# Fitting a minibinder to ribosome-binding factor A

A lone phenylalanine is the only aromatic residue at this site on ribosome-binding factor A from Chloroflexota. It sits on a helix among leucines and isoleucines, and the site also takes in a strand and a second, largely polar helix.

Target sequence: MSKRTEKVADLIQEVLAEQIDRKLKHPDIANLMVSITRVDVTPDFGHAKIYVSILGDSLISAKAIDALIHSAPYLHRQLIQEIHLRRIPKLEFIEDRSMEEAEQLSTLFKSIESSINSKKEL

Starting minibinder, 94 residues: SSREELYEALKEILEGYVSLIERMAYAPKILYENALDVAKTIVRLFPDDKEIAQEVVDLMKEAAESLENNPYKKRKFKEILDEIESFIEEVESQ

Predicted starting complex, target first:
């Protein structure tokens, strides 16, 4: 990805993260931890893959992804308003399991801490 | 030994957080905070082991160097490194 497409990807990430976190009130997204982990923009700026990771079980994640897909026209309009480019990419939302990996690490760490504390109390 | 197994388990967790941060173009702040918590826990549990303290420092230095093209992540890892080094001094003074 070129430096120009990387700069546009960063702008898209920034605007979308703010919209999802503070503006989009969809019941299947609100109050969830939604992280945009990667944005890939085509060189012609026609298409952007938005990788999102959602903390929750598979049903919660599936509903959130579906809600993002249905919200894509609204989110695209927000990008047009915020980013002053000739062409704003069409959005494709793709699920990313990165936050699930983070939760697995956290669970393992807490298990180890719990084990240490139990030995001290003996 | 059980002590070596504990260190290796915690080190793998720290390496896991570092790997996640390196792979994500936009890593959330919580991942940096969790990495720091694990690093401090290692130092606290092995307070007299200078080799372990140096291994933790080296891991964070290598992570910061691998992120040359991402100034934000590089700065965040350097901030974590500074906190770890300060914590090592604090533990050694006790």
């Amino acid at each position: 990805m070129s430096k120009r497409t990387e700069k546009v990807a960063d702008l898209i990430q920034e605007v979308l993260a703010e919209q999802i976190d503070r503006k989009l009130k969809h019941p299947d997204i609100a109050n969830l931890m939604v992280s945009i982990t990667r944005v890939d923009v085509t060189p012609d700026f026609g298409h952007a893959k938005i990788y999102v990771s959602i903390l929750g079980d598979s049903l919660i994640s599936a509903k959130a992804i579906d809600a993002l897909i249905h919200s894509a026209p609204y989110l695209h309009r927000q990008l047009i308003q915020e980013i002053h480019l000739r062409r704003i990419p069409k959005l494709e939302f793709i699920e990313d399991r990165s936050m699930e990996e983070a939760e697995q690490l956290s669970t393992l760490f807490k298990s180890i801490e719990s084990s240490i504390n139990s030995k001290k109390e003996l | 030994s059980s002590r070596e197994e504990l260190y290796e388990a915690l080190k793998e967790i720290l390496e896991g957080y570092v790997s996640l941060i390196e792979r994500m173009a936009y890593a959330p702040k919580i991942l940096y905070e969790n990495a720091l918590d694990v690093a401090k826990t290692i130092v606290r549990l092995f307070p007299d082991d200078k080799e372990i303290a140096q291994e933790v420092v080296d891991l964070m230095k290598e992570a910061a160097e691998s992120l040359e093209n991402n100034p934000y992540k590089k700065r965040k890892f350097k901030e974590i490194l500074d906190e770890i080094e300060s914590f090592i001094e604090e533990v050694e003074s006790q």

Every structure here, and every gain, loss or lack of change, is a computed estimate rather than a measurement. Each round makes replacements in the best binder so far, called the reference, and is compared with it. Residues belong to the binder unless marked as the target's.

## Round 1: D37->T + V38->T

Problem: What do adjacent threonines do in helix 2?

Solution: Predicted binding is essentially unchanged. Both rest against target F109, which D37 only grazes, while I13 leaves target L105. Threonine has valine's branched shape, which may preserve the fit at position 38. The starting design remains the reference.

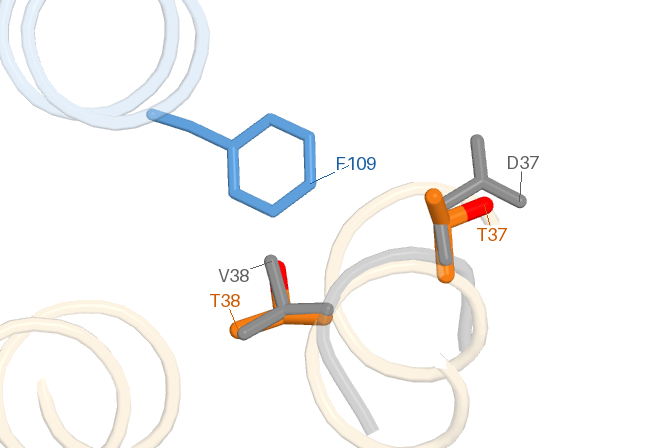
D37->T + V38->T beside target F109, with old side chains gray, new ones orange and target residues blue. Throughout, dashed lines are the polar contacts of just the one model drawn; only those that persist from model to model count as bonds in the text.

## Round 2: L10->Q + Y26->Q

Problem: How does glutamine fare in helix 1 and the following loop?

Solution: Predicted affinity decreases. L10 lies against target F109 and I112, whereas polar Q10 hardly reaches them. Y26 hydrogen-bonds to target A9, D10 and T37 and lies along the target's strand, but Q26 merely brushes target I36. Either loss could be responsible.

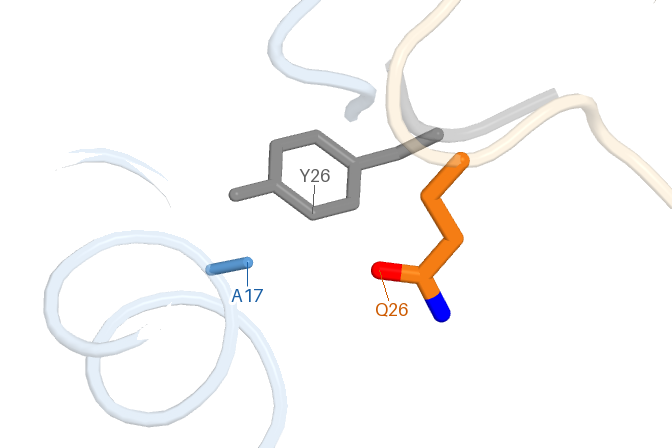
Y26->Q near target A17, with the old binder overlaid on the new pose.

## Round 3: L6->E + I30->K

Problem: What follows when helices 1 and 2 each trade a hydrocarbon side chain for a charged one?

Solution: Predicted affinity holds about level, and the reference stays. E6 keeps leucine's contact with target I116 and adds a salt bridge to target K119, while K30 leans on target M33. Water competes for exposed charges, which may limit the bridge's value.

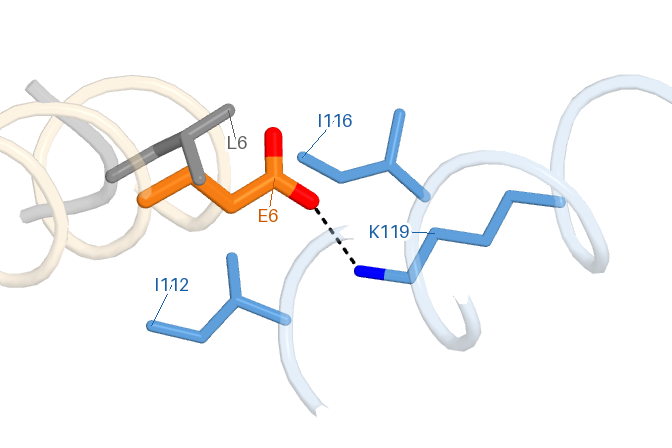
L6->E with target I112, I116 and K119.

## Round 4: I13->W + Y26->S

Problem: What if a helix 1 side chain grows while one in the loop shrinks?

Solution: The predicted loss is large, and the binder cannot be placed reliably. Tryptophan may crowd the space I13 fills against target L105, L108 and F109, and serine lacks tyrosine's reach, but there is no trustworthy structure to confirm either idea.

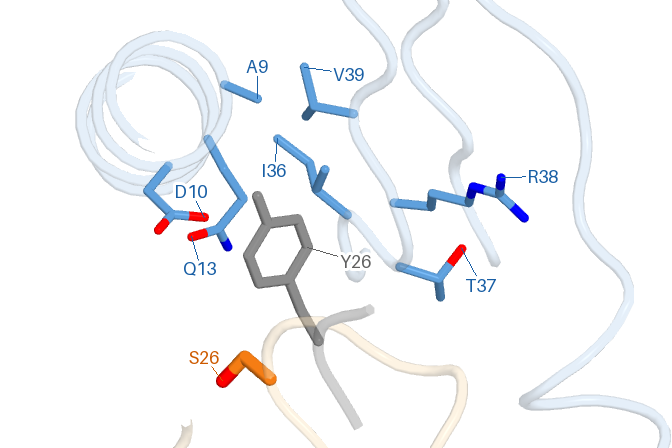
Y26->S with target A9, D10, Q13 and I36 to V39.

## Round 5: Y26->E + L31->A

Problem: How does an acid in the loop combine with alanine in helix 2?

Solution: This pair is expected to reduce affinity. E26 exchanges tyrosine's network for a hydrogen bond to target Q13, and its charge may sit poorly near target D10. A31 gives up only a glancing contact with target A102, so position 26 is the likelier cause.

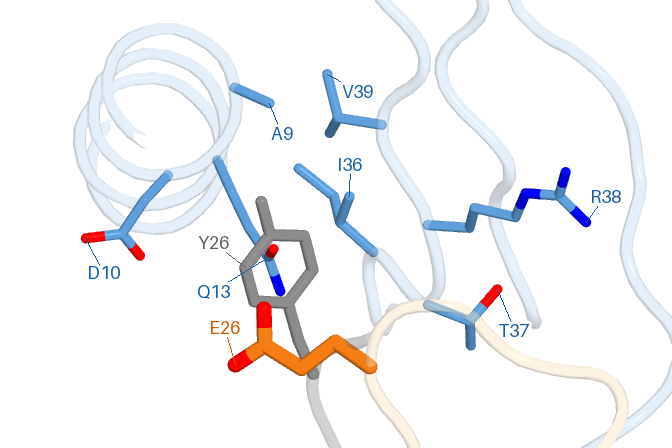
Y26->E among target A9, D10, Q13 and I36 to V39.

## Round 6: M24->T + Y26->L

Problem: What happens with threonine and leucine in the loop?

Solution: Predicted binding is reduced. M24 nestles against target T37 and S98, but the shorter T24 only skims the latter. L26 scarcely meets target Q13 and T37, and A25 loses its backbone hydrogen bond to target T37. Hydrophobicity alone seems unable to stand in for tyrosine.

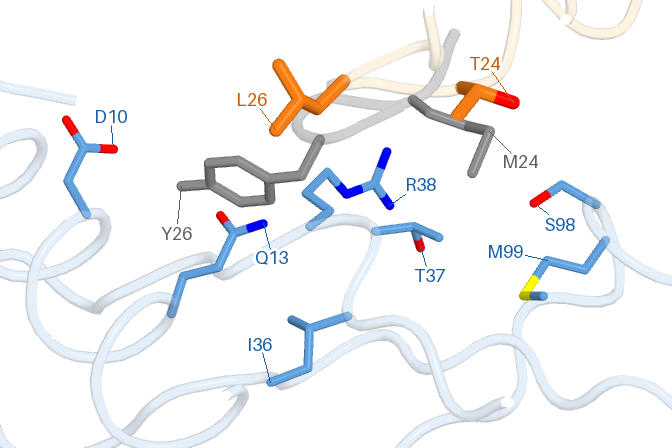
M24->T + Y26->L with target D10, Q13, T37 and S98.

## Round 7: L20->K + V38->K

Problem: What does a lysine in each of helices 1 and 2 do?

Solution: Predicted affinity decreases sharply, and no dependable binding arrangement emerges. In the reference, L20 sits against target S98, E101 and A102, and V38 against target F109. Burying charges in these places probably costs more than any attraction to target E101 repays.

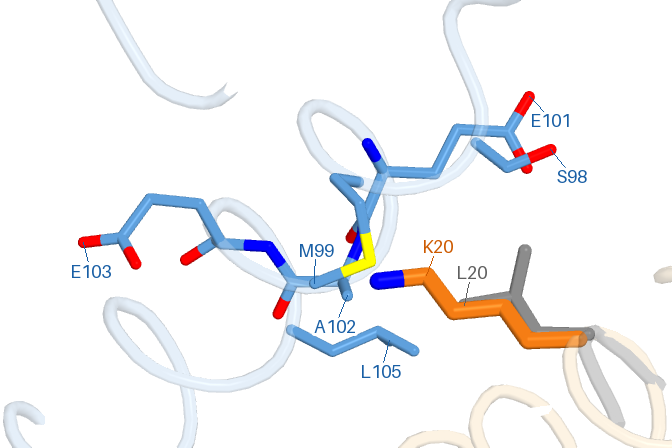
L20->K overlaid on the earlier design's pose, near target S98, E101, A102 and L105.

## Round 8: S19->E + L20->I

Problem: How does helix 1 respond to an added acid and an isomer of leucine?

Solution: Predicted affinity increases, and this design becomes the reference. Neither serine nor glutamate at position 19 holds a steady contact. I20 stays against target E101 and A102 but leaves target S98, which now hydrogen-bonds to R23.

A25 and P28 settle against target R38 and M99, respectively, while I13 leaves target L105 and L45 leaves target I116. Isoleucine branches closer to the backbone and may reseat the helix and loop, though its effect cannot be separated from that of E19.

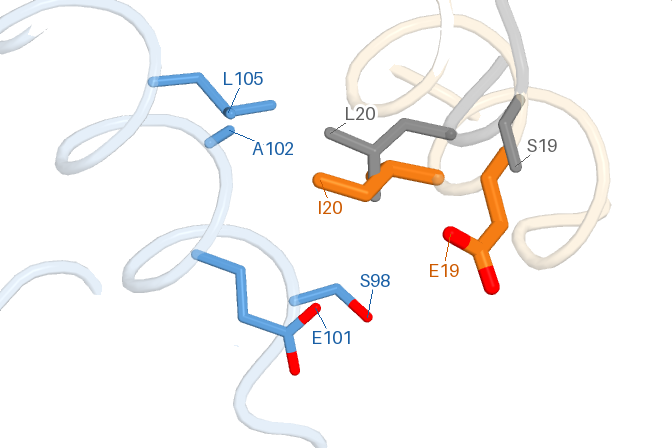
S19->E + L20->I with target S98, E101, A102 and L105.

## Round 9: R23->L + Y26->F

Problem: What comes of removing a charge from helix 1 and a hydroxyl from the loop?

Solution: A large loss is predicted. F26 retains much of the ring's packing and the backbone bond to target T37, but loses the hydrogen bonds to target A9 and D10. L23 forfeits arginine's hydrogen bond to target S98 and salt bridge to target E101. The hydroxyl may matter greatly, but this pair does not isolate it.

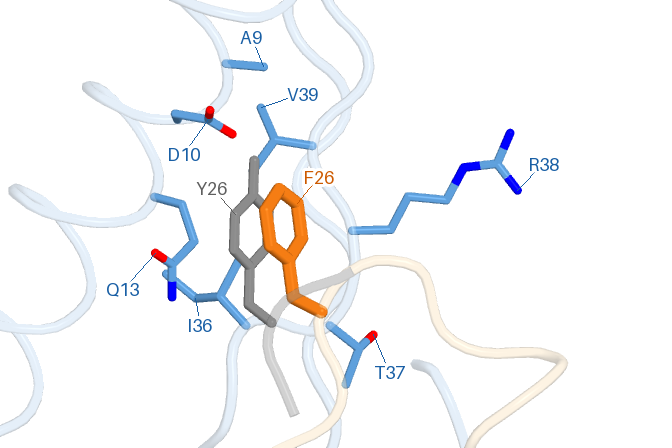
Y26->F beside target A9, D10, Q13 and I36 to V39.

## Round 10: A25->Q + D37->A

Problem: What if the loop acquires an amide and helix 2 sheds an acid?

Solution: Predicted binding is improved, and both replacements enter the reference. Q25 keeps alanine's contacts with target T37 and R38, and its longer side chain hydrogen-bonds to the backbone of target V39. Elsewhere, N70 gains a hydrogen bond to target E6, and Y72 gains one to target Q13. Position 37 only grazes target F109 before and after, so the loop offers the more plausible explanation.

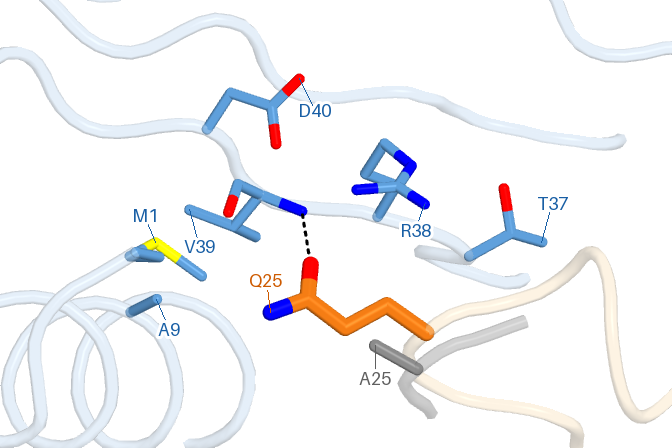
A25->Q with target M1, A9 and T37 to D40.

## Round 11: R23->N + V38->A

Problem: How do shorter side chains in helices 1 and 2 fare?

Solution: The result is a predicted loss. N23 no longer engages target S98 or E101, and Q25 loses its backbone bond to target T37. A38 still meets target F109, though alanine has less surface to offer. New contacts from Y17 and P28 apparently do not compensate.

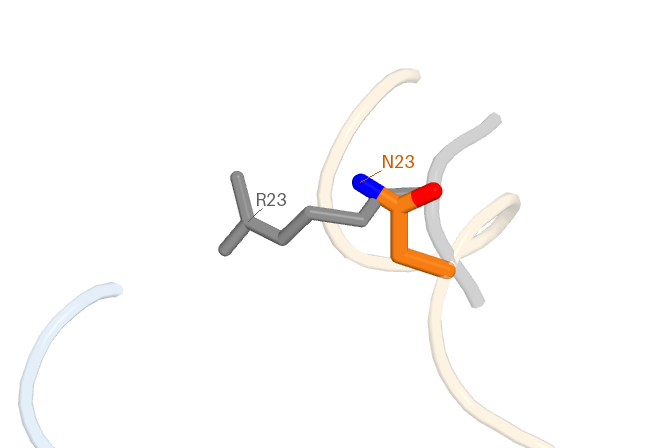
R23->N, with the old binder overlaid on the new pose and no target residue near enough to draw.

## Round 12: R23->E + I30->T

Problem: What does a charge reversal in helix 1 do alongside threonine in helix 2?

Solution: Predicted affinity is about the same, so the reference stands. E23 drops arginine's bonds to target S98 and E101, and T30, like isoleucine, only brushes the target. N70 also loses its hydrogen bonds to target E6 and D10. The contacts do not explain this tolerance, which suggests that R23 is dispensable.

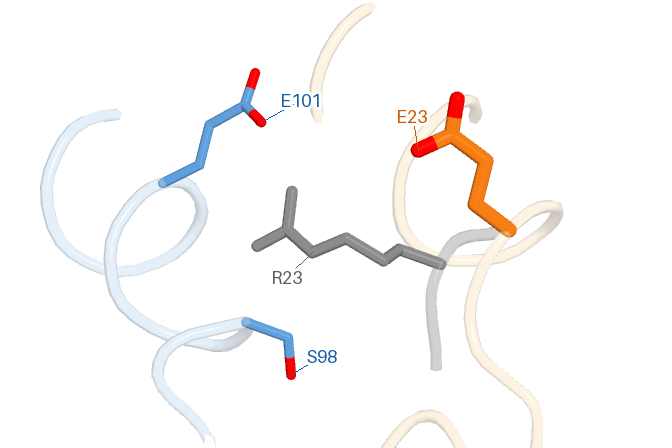
R23->E with target S98 and E101.

## Round 13: Q25->A + Y72->K

Problem: What happens when alanine returns to the loop and lysine enters helix 4?

Solution: Predicted binding is reduced. A25 cannot make glutamine's hydrogen bond to target V39. Y72 lies against target D10 and E14 and bonds to target Q13, whereas K72 finds no lasting partner despite those acids. Both losses may contribute.

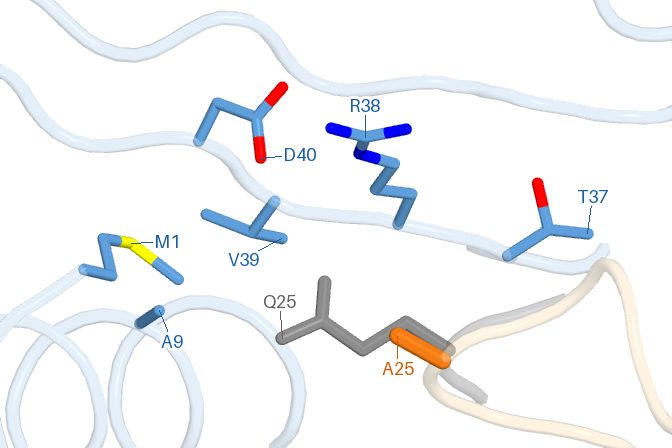
Q25->A near target M1, A9 and T37 to D40.

## Round 14: Q25->A + N70->R

Problem: How does the same alanine combine with arginine in the loop before helix 4?

Solution: Predicted affinity decreases. R70 swaps hydrogen bonds to target E6 and D10 for a salt bridge to the latter, while A25 loses touch with target R38 and V39. Two setbacks sharing Q25->A point to a role for glutamine, although neither tests it alone.

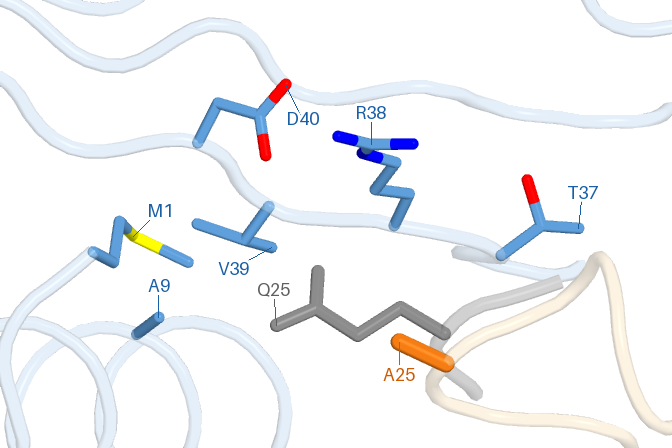
Q25->A shown with target M1, A9 and T37 to D40.

## Round 15: I20->L + Y26->N

Problem: What follows from restoring leucine in helix 1 and placing asparagine in the adjoining loop?

Solution: These replacements are expected to reduce affinity greatly. L20 regains target S98, but N26 makes only faint contact with target Q13 and T37, and M24 and L31 both leave target M99. Since the starting design accommodates L20, the missing tyrosine probably accounts for most of the drop.

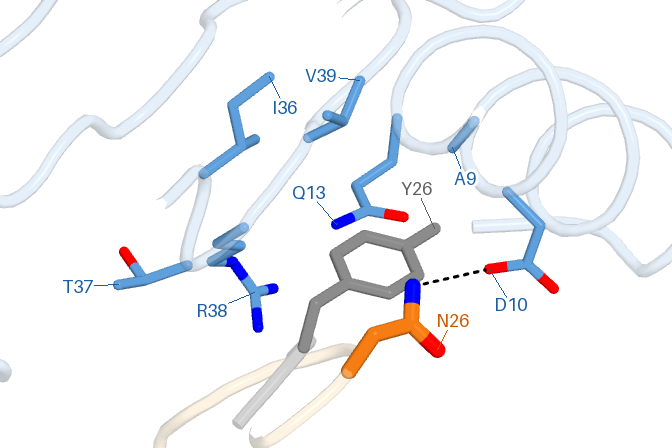
Y26->N with target A9, D10, Q13 and I36 to V39.

## Round 16: R23->E + A37->F

Problem: How does glutamate in helix 1 pair with an aromatic ring in helix 2?

Solution: No clear change in affinity is predicted, and the reference is kept. F37 presses against target F109, which alanine hardly reaches, while E23 turns a salt bridge with target E101 into a meeting of like charges. The effects may cancel, or both may be small.

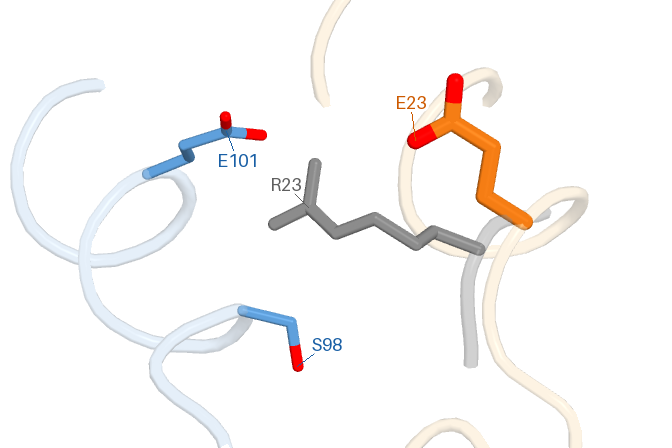
R23->E beside target S98 and E101.

## The resulting design

The best design overall comes from round 10 and carries S19->E + L20->I + A25->Q + D37->A. Its predicted binding is greatly improved over the start, and its interface is modelled with confidence.

Final sequence: SSREELYEALKEILEGYVEIIERMQYAPKILYENALAVAKTIVRLFPDDKEIAQEVVDLMKEAAESLENNPYKKRKFKEILDEIESFIEEVESQ

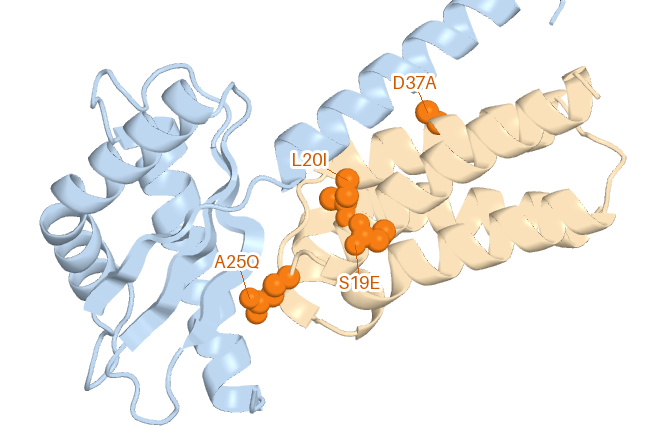
The whole final complex, with the target pale blue, the binder pale orange and side chains that differ from the start as orange spheres.

## What this target wants

The predictions favor a loop whose backbone hydrogen-bonds to target T37, with tyrosine at position 26. Its ring spans the target's strand and polar helix, and its hydroxyl appears to secure target A9 and D10. Every variant lacking it loses predicted affinity, though each carries a second replacement. Glutamine is favored at position 25, where it reaches the backbone of target V39, and Y72 extends the interface over target D10, Q13 and E14.

Along the target's helix bearing F109, the models favor uncharged, mostly hydrophobic side chains: L10, I13, Y17, I20 and V38, with M24 close by. Threonine is tolerated at position 38, and positions 6, 30 and 37 accept varied chemistry. R23 can give way to glutamate despite its salt bridge.

The predictions argue against replacing Y26, even with phenylalanine, and against shortening Q25 to alanine. With less certainty about the individual causes, they also discourage lysine at positions 20 and 38, tryptophan at position 13, and positive charges at positions 70 and 72, however inviting the target's nearby acids look.